# Designing a nanobody against an L,D-TPase catalytic domain-containing protein

The target, an L,D-TPase catalytic domain-containing protein from Cyanophyceae: MKNQNYPDWMQRLKIFVAGAAVSLSVASLGTGAVWANSPNETIKQTIATLQKSDQRWIHIDLSKQKLIAWEGSKPVYAIVISSGKKSTPTRTGTFKIQSKLKTTRMRGRDYDVPNVPHAMFYEGNYGIHGAYWHKRFGTPVSHGCVNLAPNHAKWLFKWASVGTDVVIQK

The starting nanobody, numbered sequentially along its chain: QVQLQESGGGLVQPGGSLRLSCAASGDISKYFLFGWYRQSPGKQRELVATILVNGQTDHVYSVKGRFTISRENAKNAWYLQMNSLKPEDTGVYYCHAESNTLPDSWGQGTQVTVSS

A model of the two together, with the target as the first chain:
Amino acid sequence: MKNQNYPDWMQRLKIFVAGAAVSLSVASLGTGAVWANSPNETIKQTIATLQKSDQRWIHIDLSKQKLIAWEGSKPVYAIVISSGKKSTPTRTGTFKIQSKLKTTRMRGRDYDVPNVPHAMFYEGNYGIHGAYWHKRFGTPVSHGCVNLAPNHAKWLFKWASVGTDVVIQK
Amino acid sequence: QVQLQESGGGLVQPGGSLRLSCAASGDISKYFLFGWYRQSPGKQRELVATILVNGQTDHVYSVKGRFTISRENAKNAWYLQMNSLKPEDTGVYYCHAESNTLPDSWGQGTQVTVSS
Repeated sequence: MKNQNYPDWMQRLKIFVAGAAVSLSVASLGTGAVWANSPNETIKQTIATLQKSDQRWIHIDLSKQKLIAWEGSKPVYAIVISSGKKSTPTRTGTFKIQSKLKTTRMRGRDYDVPNVPHAMFYEGNYGIHGAYWHKRFGTPVSHGCVNLAPNHAKWLFKWASVGTDVVIQK
Repeated sequence: QVQLQESGGGLVQPGGSLRLSCAASGDISKYFLFGWYRQSPGKQRELVATILVNGQTDHVYSVKGRFTISRENAKNAWYLQMNSLKPEDTGVYYCHAESNTLPDSWGQGTQVTVSS
């Protein structure tokens, strides 16, 4: 399924560069490239930029099921997470927190969860939030969101702002 | 890059205790997150606990209250105190260190077997 622009196998292929967009990217690329950077290279460039800044940003490593809250190059908090399961994977990429809700109801076709605590959305209905209904942190079990233990979700919510960068990679 | 060596594994009865140690040789100063992972036969390696350079810790729920990660800066070492061990804790335990600028470092693993 292609809910994600970047499936796992694509992240392992550094040279997956589609030639179909050659004319669309010409103005912004160097002499040797006619496409936008690969998704993995964009993630690496974003991390390098954020690490040289004094900004707060969030790094999520899906393979390790780990979230780190950063202030520039200074790590300030580390959280064991539960991301999306194989059938509903968490999308990798570079995002920004768009909205924050202290509590919210989350509904899908096969779930309806009231009073989800400390939700921060970074892409449509996908977000980072507390999960009181399970304890499977360290295992990807969600429908695509990044689940945190409620105490960690509260901490991260207080620390982060709308516009905080969220970088998700495998 | 640092080299990591686990010690303290072994065979223990259910309800028993073990203390795993990870000793780092080399310059640990570029590493910021230290941890323990475990792998049971036929399963994927899973995170057990982390400790950040500032002392903040986290543990997966299945070991919370039974396992405690700690770190001794002066000895370039971190530990996993494992109490109230259960057969499902059986596996190879790996220590782990993460850096911004260097590849992750892993130990070779130490076997923990919980069996009567």

Every structure and binding verdict here comes from a computed prediction rather than a measurement.

## Leucine 33 to glutamate

Problem: Binder Leu33, in CDR1, rests against target Lys66. If it became glutamate, would binding suffer?

Solution: Yes, predicted binding suffers, so the starting design remains the incumbent, the best so far. Glu33 forms a salt bridge with target Lys66, but binder Glu98 loses its bridge to target Lys64 and sits near the negatively charged target Asp61. These shifts may offset the new charge pair.

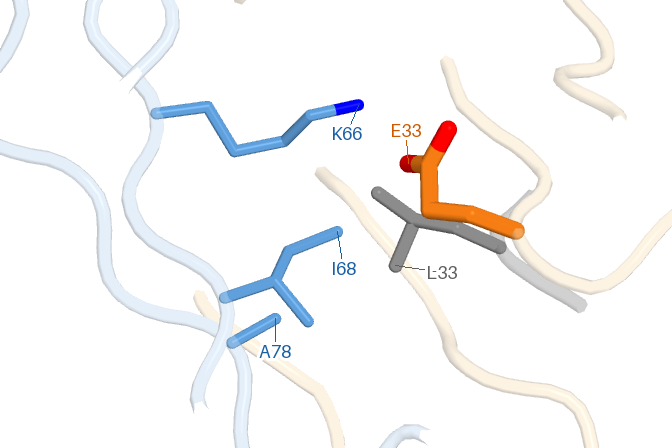
Leucine 33 (gray) to glutamate (orange), with target Lys66, Ile68 and Ala78 in blue. In every panel, a dashed line is a polar contact in that particular model; the text goes by what most predictions agree on, which may be fewer bonds.

## Leucine 52 to tryptophan

Problem: Binder Leu52, in CDR2, lies along target strand residues Pro75, Val76 and Tyr77. Is mutation to tryptophan deleterious?

Solution: Yes, it is predicted to be severely deleterious, and leucine stays. No reliable bound arrangement emerges. The double ring may be too bulky to fit against the strand.

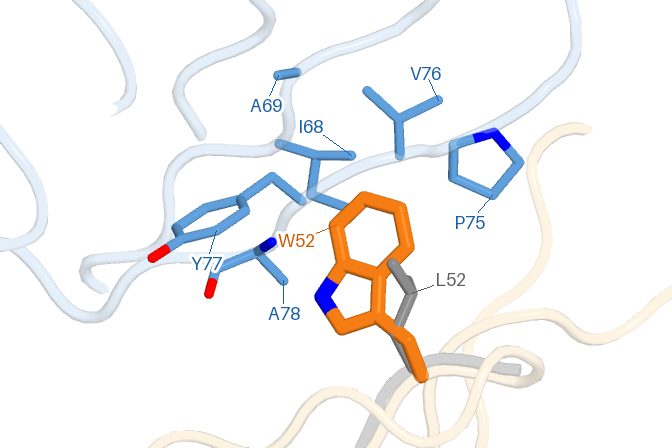
Leucine 52 to tryptophan, overlaid on the incumbent's pose beside target Pro75 through Ala78.

## Asparagine 100 to lysine

Problem: Binder Asn100, in CDR3, touches target Trp70. Can you tell whether lysine here damages the interface?

Solution: It is predicted to benefit binding, and this candidate becomes the incumbent. Lys100 still meets target Trp70 and adds a hydrogen bond to the backbone of target Ser73. Its long, positively charged side chain plausibly suits an aromatic ring with backbone oxygens nearby.

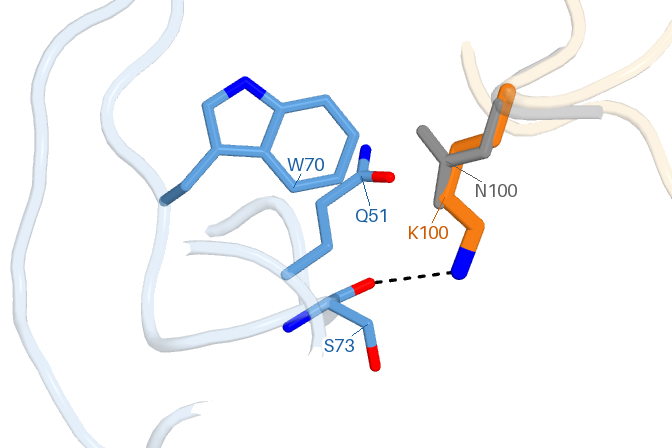
Asparagine 100 to lysine, with target Gln51, Trp70 and Ser73.

## Lysine 100 to glutamate

Problem: Binder Lys100 now contacts target Trp70 and Ser73. Does mutation to glutamate leave affinity intact?

Solution: No, predicted affinity drops, so lysine is kept. Glu100 touches target Trp70 but loses the backbone hydrogen bond. A negative charge probably suits this electron-rich patch less well.

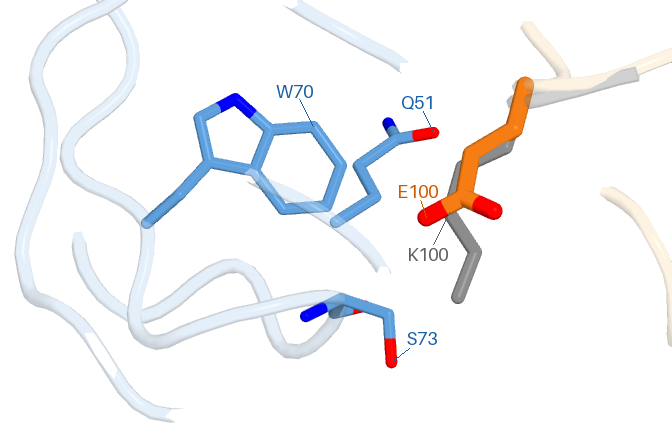
Lysine 100 to glutamate, with target Gln51, Trp70 and Ser73.

## Valine 53 to isoleucine

Problem: Binder Val53, in CDR2, only grazes target Pro75. If it became isoleucine, would binding suffer?

Solution: No, predicted binding holds about steady, and the incumbent stays. Ile53 makes no consistent target contact, so the extra carbon seems to have nothing to engage.

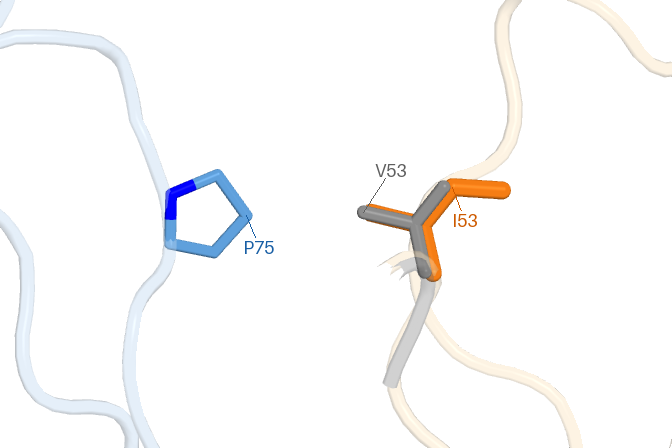
Valine 53 to isoleucine, with target Pro75.

## Phenylalanine 32 to leucine

Problem: Binder Phe32, in CDR1, covers a hydrophobic patch of target Ile68, Trp70 and Pro75. Is leucine here deleterious?

Solution: Yes, it is predicted to be deleterious and is dropped. Leu32 misses target Ile68, and binder Lys100 loses its hold on target Trp70 and Ser73. In this setting, the ring may cover the patch better and help position CDR3.

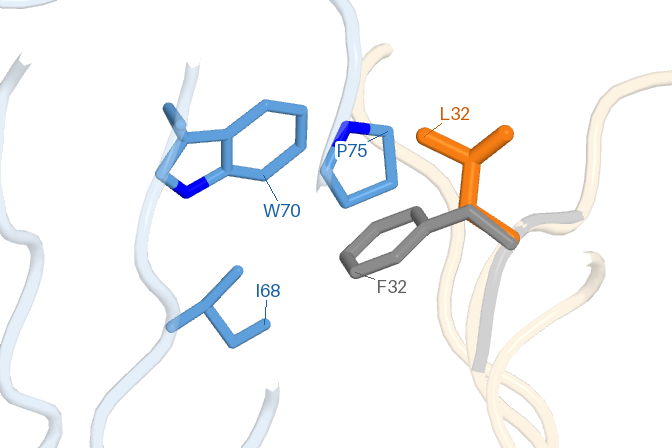
Phenylalanine 32 to leucine, with target Ile68, Trp70 and Pro75.

## Lysine 100 to arginine

Problem: Binder Lys100 lies against target Trp70 and bonds to the target's Ser73 backbone. Would you say arginine here damages the interface?

Solution: No, binding is expected to hold, though without a gain lysine stays. Arg100 keeps the ring contact but lacks the hydrogen bond, suggesting that length and positive charge matter more than that particular bond.

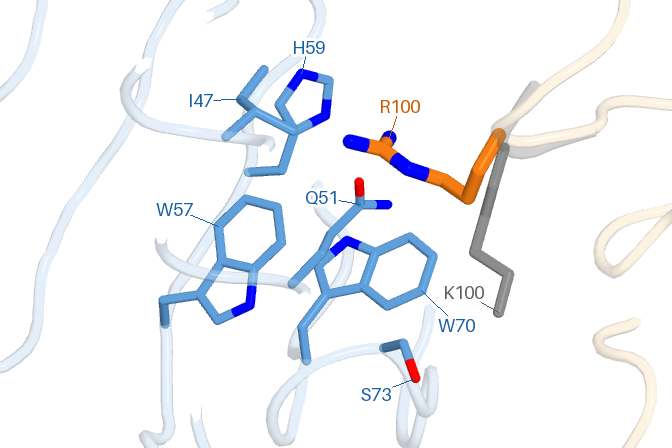
Lysine 100 to arginine, with target Gln51, Trp57, Trp70 and Ser73.

## Leucine 52 to asparagine

Problem: Binder Leu52 sits against target Pro75, Val76 and Tyr77. Does mutation to asparagine leave affinity intact?

Solution: No, predicted affinity drops sharply, and the incumbent stands. The candidate cannot be placed with confidence. Asparagine is roughly leucine's size but polar, so this result and the tryptophan one suggest that the site needs both hydrophobicity and moderate size.

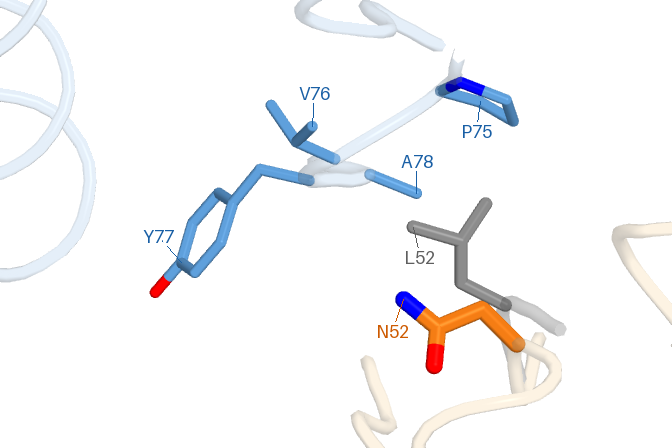
Leucine 52 to asparagine, with target Pro75 through Ala78.

## Phenylalanine 32 to methionine, leucine 33 to phenylalanine, valine 53 to leucine

Problem: Binder Phe32 covers the target's hydrophobic patch, Leu33 meets target Lys66, and Val53 brushes target Pro75. If these mutations were combined, would binding suffer?

Solution: Yes, predicted binding suffers greatly, and none is kept. Phe33 leaves target Lys66 for the hydrophobic patch, Met32 loses target Ile68, and Leu53 finds no lasting contact. Binder Lys100 also leaves target Trp70. The rearrangement may be costly despite a new backbone hydrogen bond between binder Tyr61 and target Phe137, but no single mutation can be blamed.

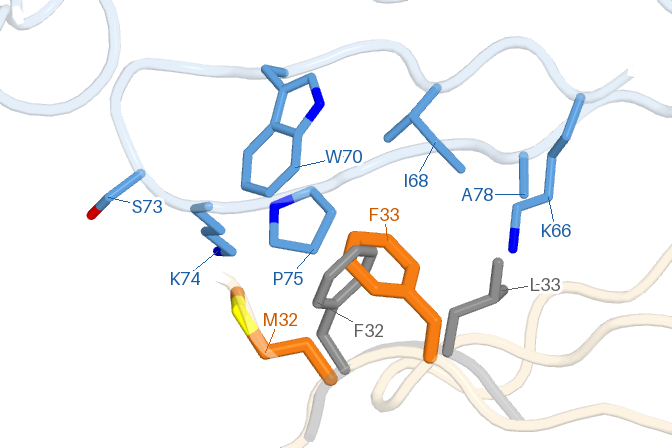
Phenylalanine 32 to methionine and leucine 33 to phenylalanine, with target Lys66, Ile68, Trp70 and Pro75.

## Phenylalanine 32 to lysine, valine 53 to isoleucine, aspartate 104 to glutamate

Problem: Binder Phe32 sits on the hydrophobic patch, Val53 skims its edge, and Asp104 in CDR3 pairs with target Lys64. Are these mutations together deleterious?

Solution: No, they are predicted to be roughly neutral, and the incumbent stays. Lys32 touches only target Pro75, Ile53 has no steady partner, and Glu104 preserves the salt bridge. Binder Glu98 loses its bridge to target Lys64, and binder Lys100 its hydrogen bond. New contacts, from binder Leu33 to target Ile68 and binder Tyr37 to target Lys64, may compensate.

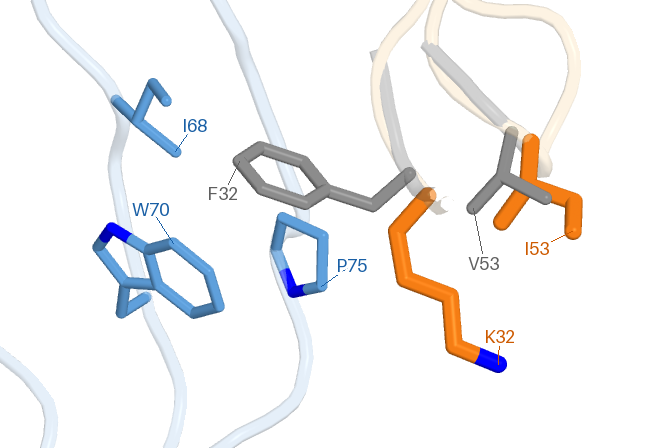
Phenylalanine 32 to lysine and valine 53 to isoleucine, with target Ile68, Trp70 and Pro75.

## Leucine 33 to glutamate, alongside Lys100

Problem: Binder Leu33 still rests against target Lys66, in an incumbent that now carries Lys100. Can you tell whether glutamate at 33 damages this interface?

Solution: It is predicted to benefit binding, giving a new incumbent. Glu33 forms a salt bridge with target Lys66, and binder framework residue Tyr37 meets target Lys64. The same bridge accompanies a loss in the starting design, which differs only at position 100. Its value therefore seems to depend on context, in a way the contacts do not fully explain.

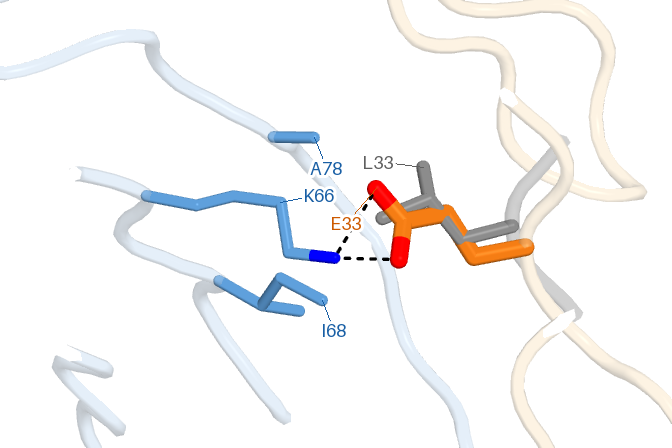
Leucine 33 to glutamate, with target Lys66, Ile68 and Ala78.

## Glutamate 33 to arginine

Problem: Binder Glu33 pairs with target Lys66. Does mutation to arginine leave affinity intact?

Solution: No, predicted affinity falls steeply, so glutamate stays. No dependable complex emerges. Arginine probably brings both excess bulk and a repelling charge to the target's lysine.

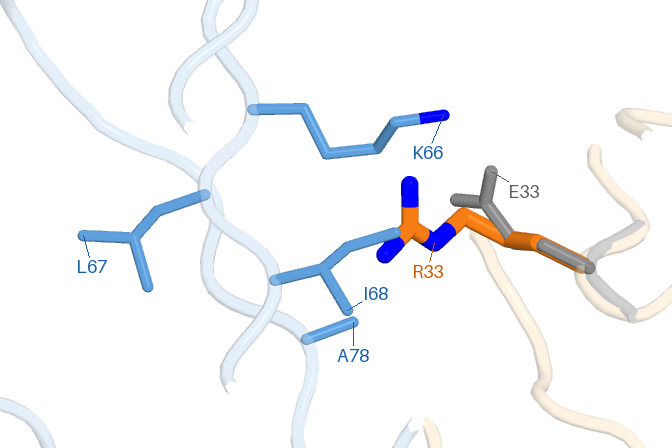
Glutamate 33 to arginine, overlaid on the incumbent's pose beside target Lys66, Ile68 and Ala78.

## Phenylalanine 32 to tyrosine, glutamate 33 to asparagine, leucine 52 to tyrosine

Problem: Binder Phe32 covers the hydrophobic patch, Glu33 pairs with target Lys66, and Leu52 spans target Pro75 through Ala78. If these mutations were made, would binding suffer?

Solution: Yes, predicted binding suffers badly, and the incumbent remains. The candidate has no trustworthy placement. A bulky ring at 52 and the missing charge at 33 are plausible causes, but their effects cannot be separated.

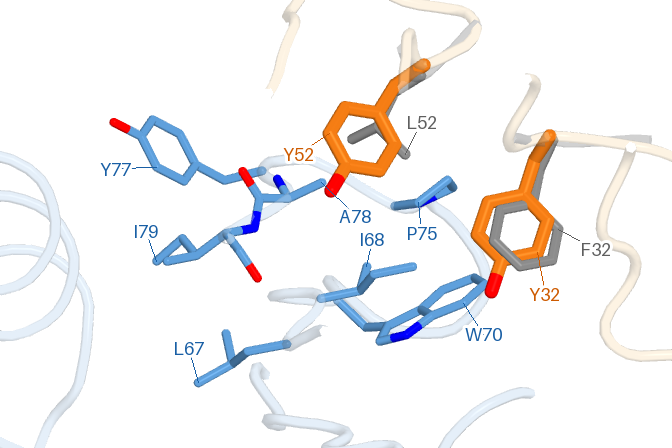
Leucine 52 and phenylalanine 32 each to tyrosine, overlaid on the incumbent's pose beside target Ile68, Trp70, Pro75 and Tyr77.

## Glutamate 33 to leucine, lysine 100 to asparagine, threonine 101 to serine

Problem: Binder Glu33 pairs with target Lys66, while Lys100 reaches target Gln51, Trp70 and Ser73. Binder Thr101 has no regular contact. Is this combination deleterious?

Solution: Yes, it is computed to be deleterious and is set aside. Leu33 and Asn100 still touch the target but lack the salt bridge and hydrogen bond, and Ser101 stays unengaged. Undoing both earlier gains probably explains the loss, though serine is not tested alone.

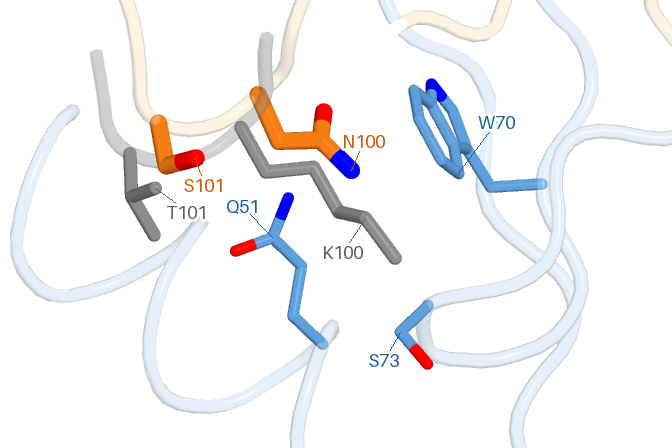
Lysine 100 to asparagine and threonine 101 to serine, with target Gln51, Trp70 and Ser73.

## Phenylalanine 32 to tyrosine, leucine 52 to tryptophan, aspartate 58 to serine

Problem: Binder Phe32 and Leu52 cover the surface around target Pro75. Binder Asp58, in CDR2, hydrogen-bonds to the target's Val80 backbone and His152. Would you say these mutations damage the interface?

Solution: Yes, binding is expected to suffer heavily, and none is adopted. The bound arrangement is too uncertain to read. Tryptophan 52 causes a large predicted loss alone and may suffice here, leaving the other mutations' effects unknown.

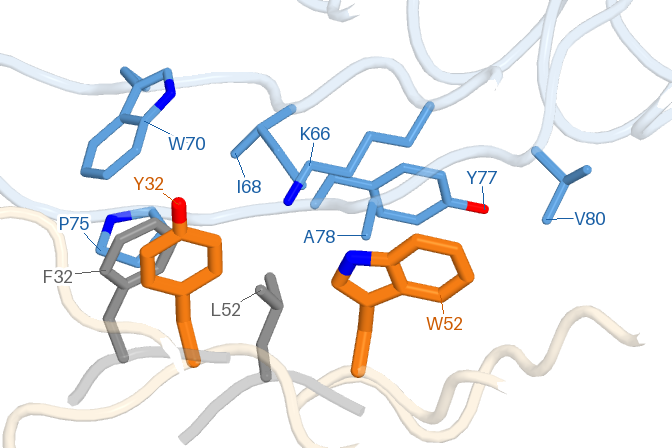
Leucine 52 to tryptophan and phenylalanine 32 to tyrosine, with target Ile68, Trp70, Pro75 and Tyr77.

## Phenylalanine 32 to valine, threonine 50 to glutamate, glutamate 98 to tyrosine

Problem: Binder Phe32 occupies the hydrophobic patch, and Thr50 in CDR2 lightly touches target Lys66 and Ala78. Binder Glu98, in CDR3, pairs with target Lys66 near target Asp61. Do these mutations leave affinity intact?

Solution: No, predicted affinity plunges, and the incumbent holds. With no convincing complex, the cause is uncertain. Valine may cover too little, Glu50 may crowd the interface, and Tyr98 cannot form a salt bridge.

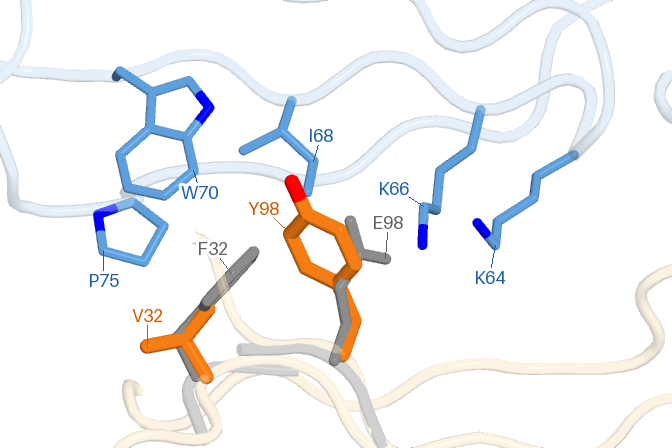
Glutamate 98 to tyrosine and phenylalanine 32 to valine, overlaid on the incumbent's pose beside target Lys64, Lys66, Ile68 and Trp70.

## Leucine 102 to phenylalanine, proline 103 to glutamate, aspartate 104 to serine

Problem: In the binder's CDR3, Leu102 and Pro103 make no persistent target contact, while Asp104 pairs with target Lys64. If these mutations were made, would binding suffer?

Solution: No, predicted binding improves, and this candidate becomes the incumbent. Phe102 settles against target Ile47, Trp57, His59 and Trp70. Glu103 stays unengaged, and Ser104 replaces the salt bridge with a hydrogen bond to target Lys64. Binder Asp58 also reaches target Ile79, and the binder's Lys100 backbone bonds to target Gln51. Burying a ring on this largely aromatic surface plausibly helps, but removing proline may also reshape the loop, so the credit belongs to the set.

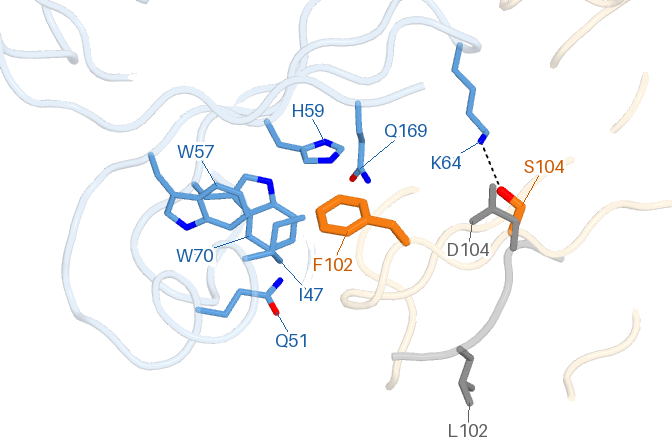
Leucine 102 to phenylalanine and aspartate 104 to serine, with the old binder overlaid on the new pose beside target Ile47, Trp57, His59, Lys64 and Trp70.

## Asparagine 54 to histidine

Problem: Binder Asn54, in CDR2, hydrogen-bonds to the backbone of target Val76. Is histidine here deleterious?

Solution: No, it is predicted to be about neutral, and asparagine stays. His54 bonds to the backbones of target Pro75 and Val76. The added bond may bring little because it replaces one with water.

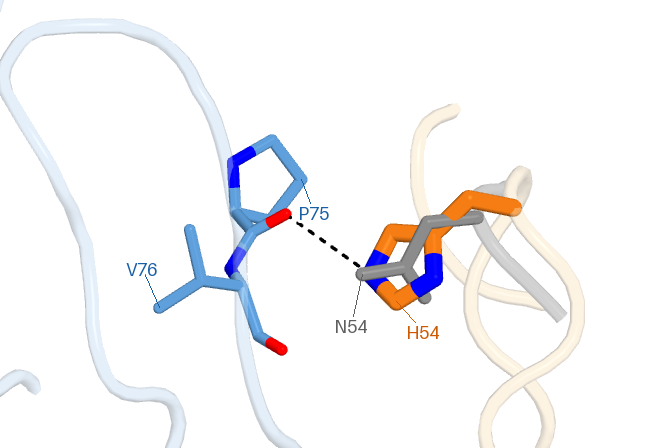
Asparagine 54 to histidine, with target Pro75 and Val76.

## What this target wants from a binder

The best design overall: QVQLQESGGGLVQPGGSLRLSCAASGDISKYFEFGWYRQSPGKQRELVATILVNGQTDHVYSVKGRFTISRENAKNAWYLQMNSLKPEDTGVYYCHAESKTFESSWGQGTQVTVSS

It carries Glu33, Lys100, Phe102, Glu103 and Ser104. Its interface is modelled with confidence, and it is predicted to bind far better than the starting design.

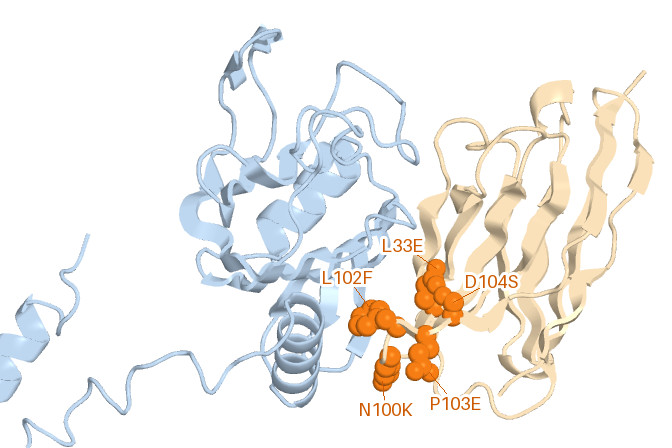
The final complex, with the target pale blue, the binder pale orange and side chains that differ from the start as orange spheres.

In the binder's CDR2, the predictions favor a medium-sized hydrophobic residue, Leu52, against the target strand from Pro75 to Ala78. Polar binder residues Asn54, Gln56 and Asp58 hydrogen-bond to the target backbone, while framework Leu47 and Tyr61 meet target Val80 and Lys135. Of these supporting positions, only 54 is tested alone, and it also accepts histidine.

Around target Trp70, they favor phenylalanine at binder position 32, although one combination tolerates lysine, and a long, positive side chain at 100. They also favor the CDR3 sequence that brings Phe102 against target Trp57 and its neighbors. Facing target Lys64 and Lys66, they favor acidic or polar binder residues: Glu98, Ser104 and, once Lys100 is present, Glu33.

The predictions argue against tryptophan or asparagine at binder position 52, arginine at 33, glutamate at 100 and leucine at 32. They also caution against judging a mutation by a new bond alone, since the same salt bridge can accompany a loss in one design and a gain in another.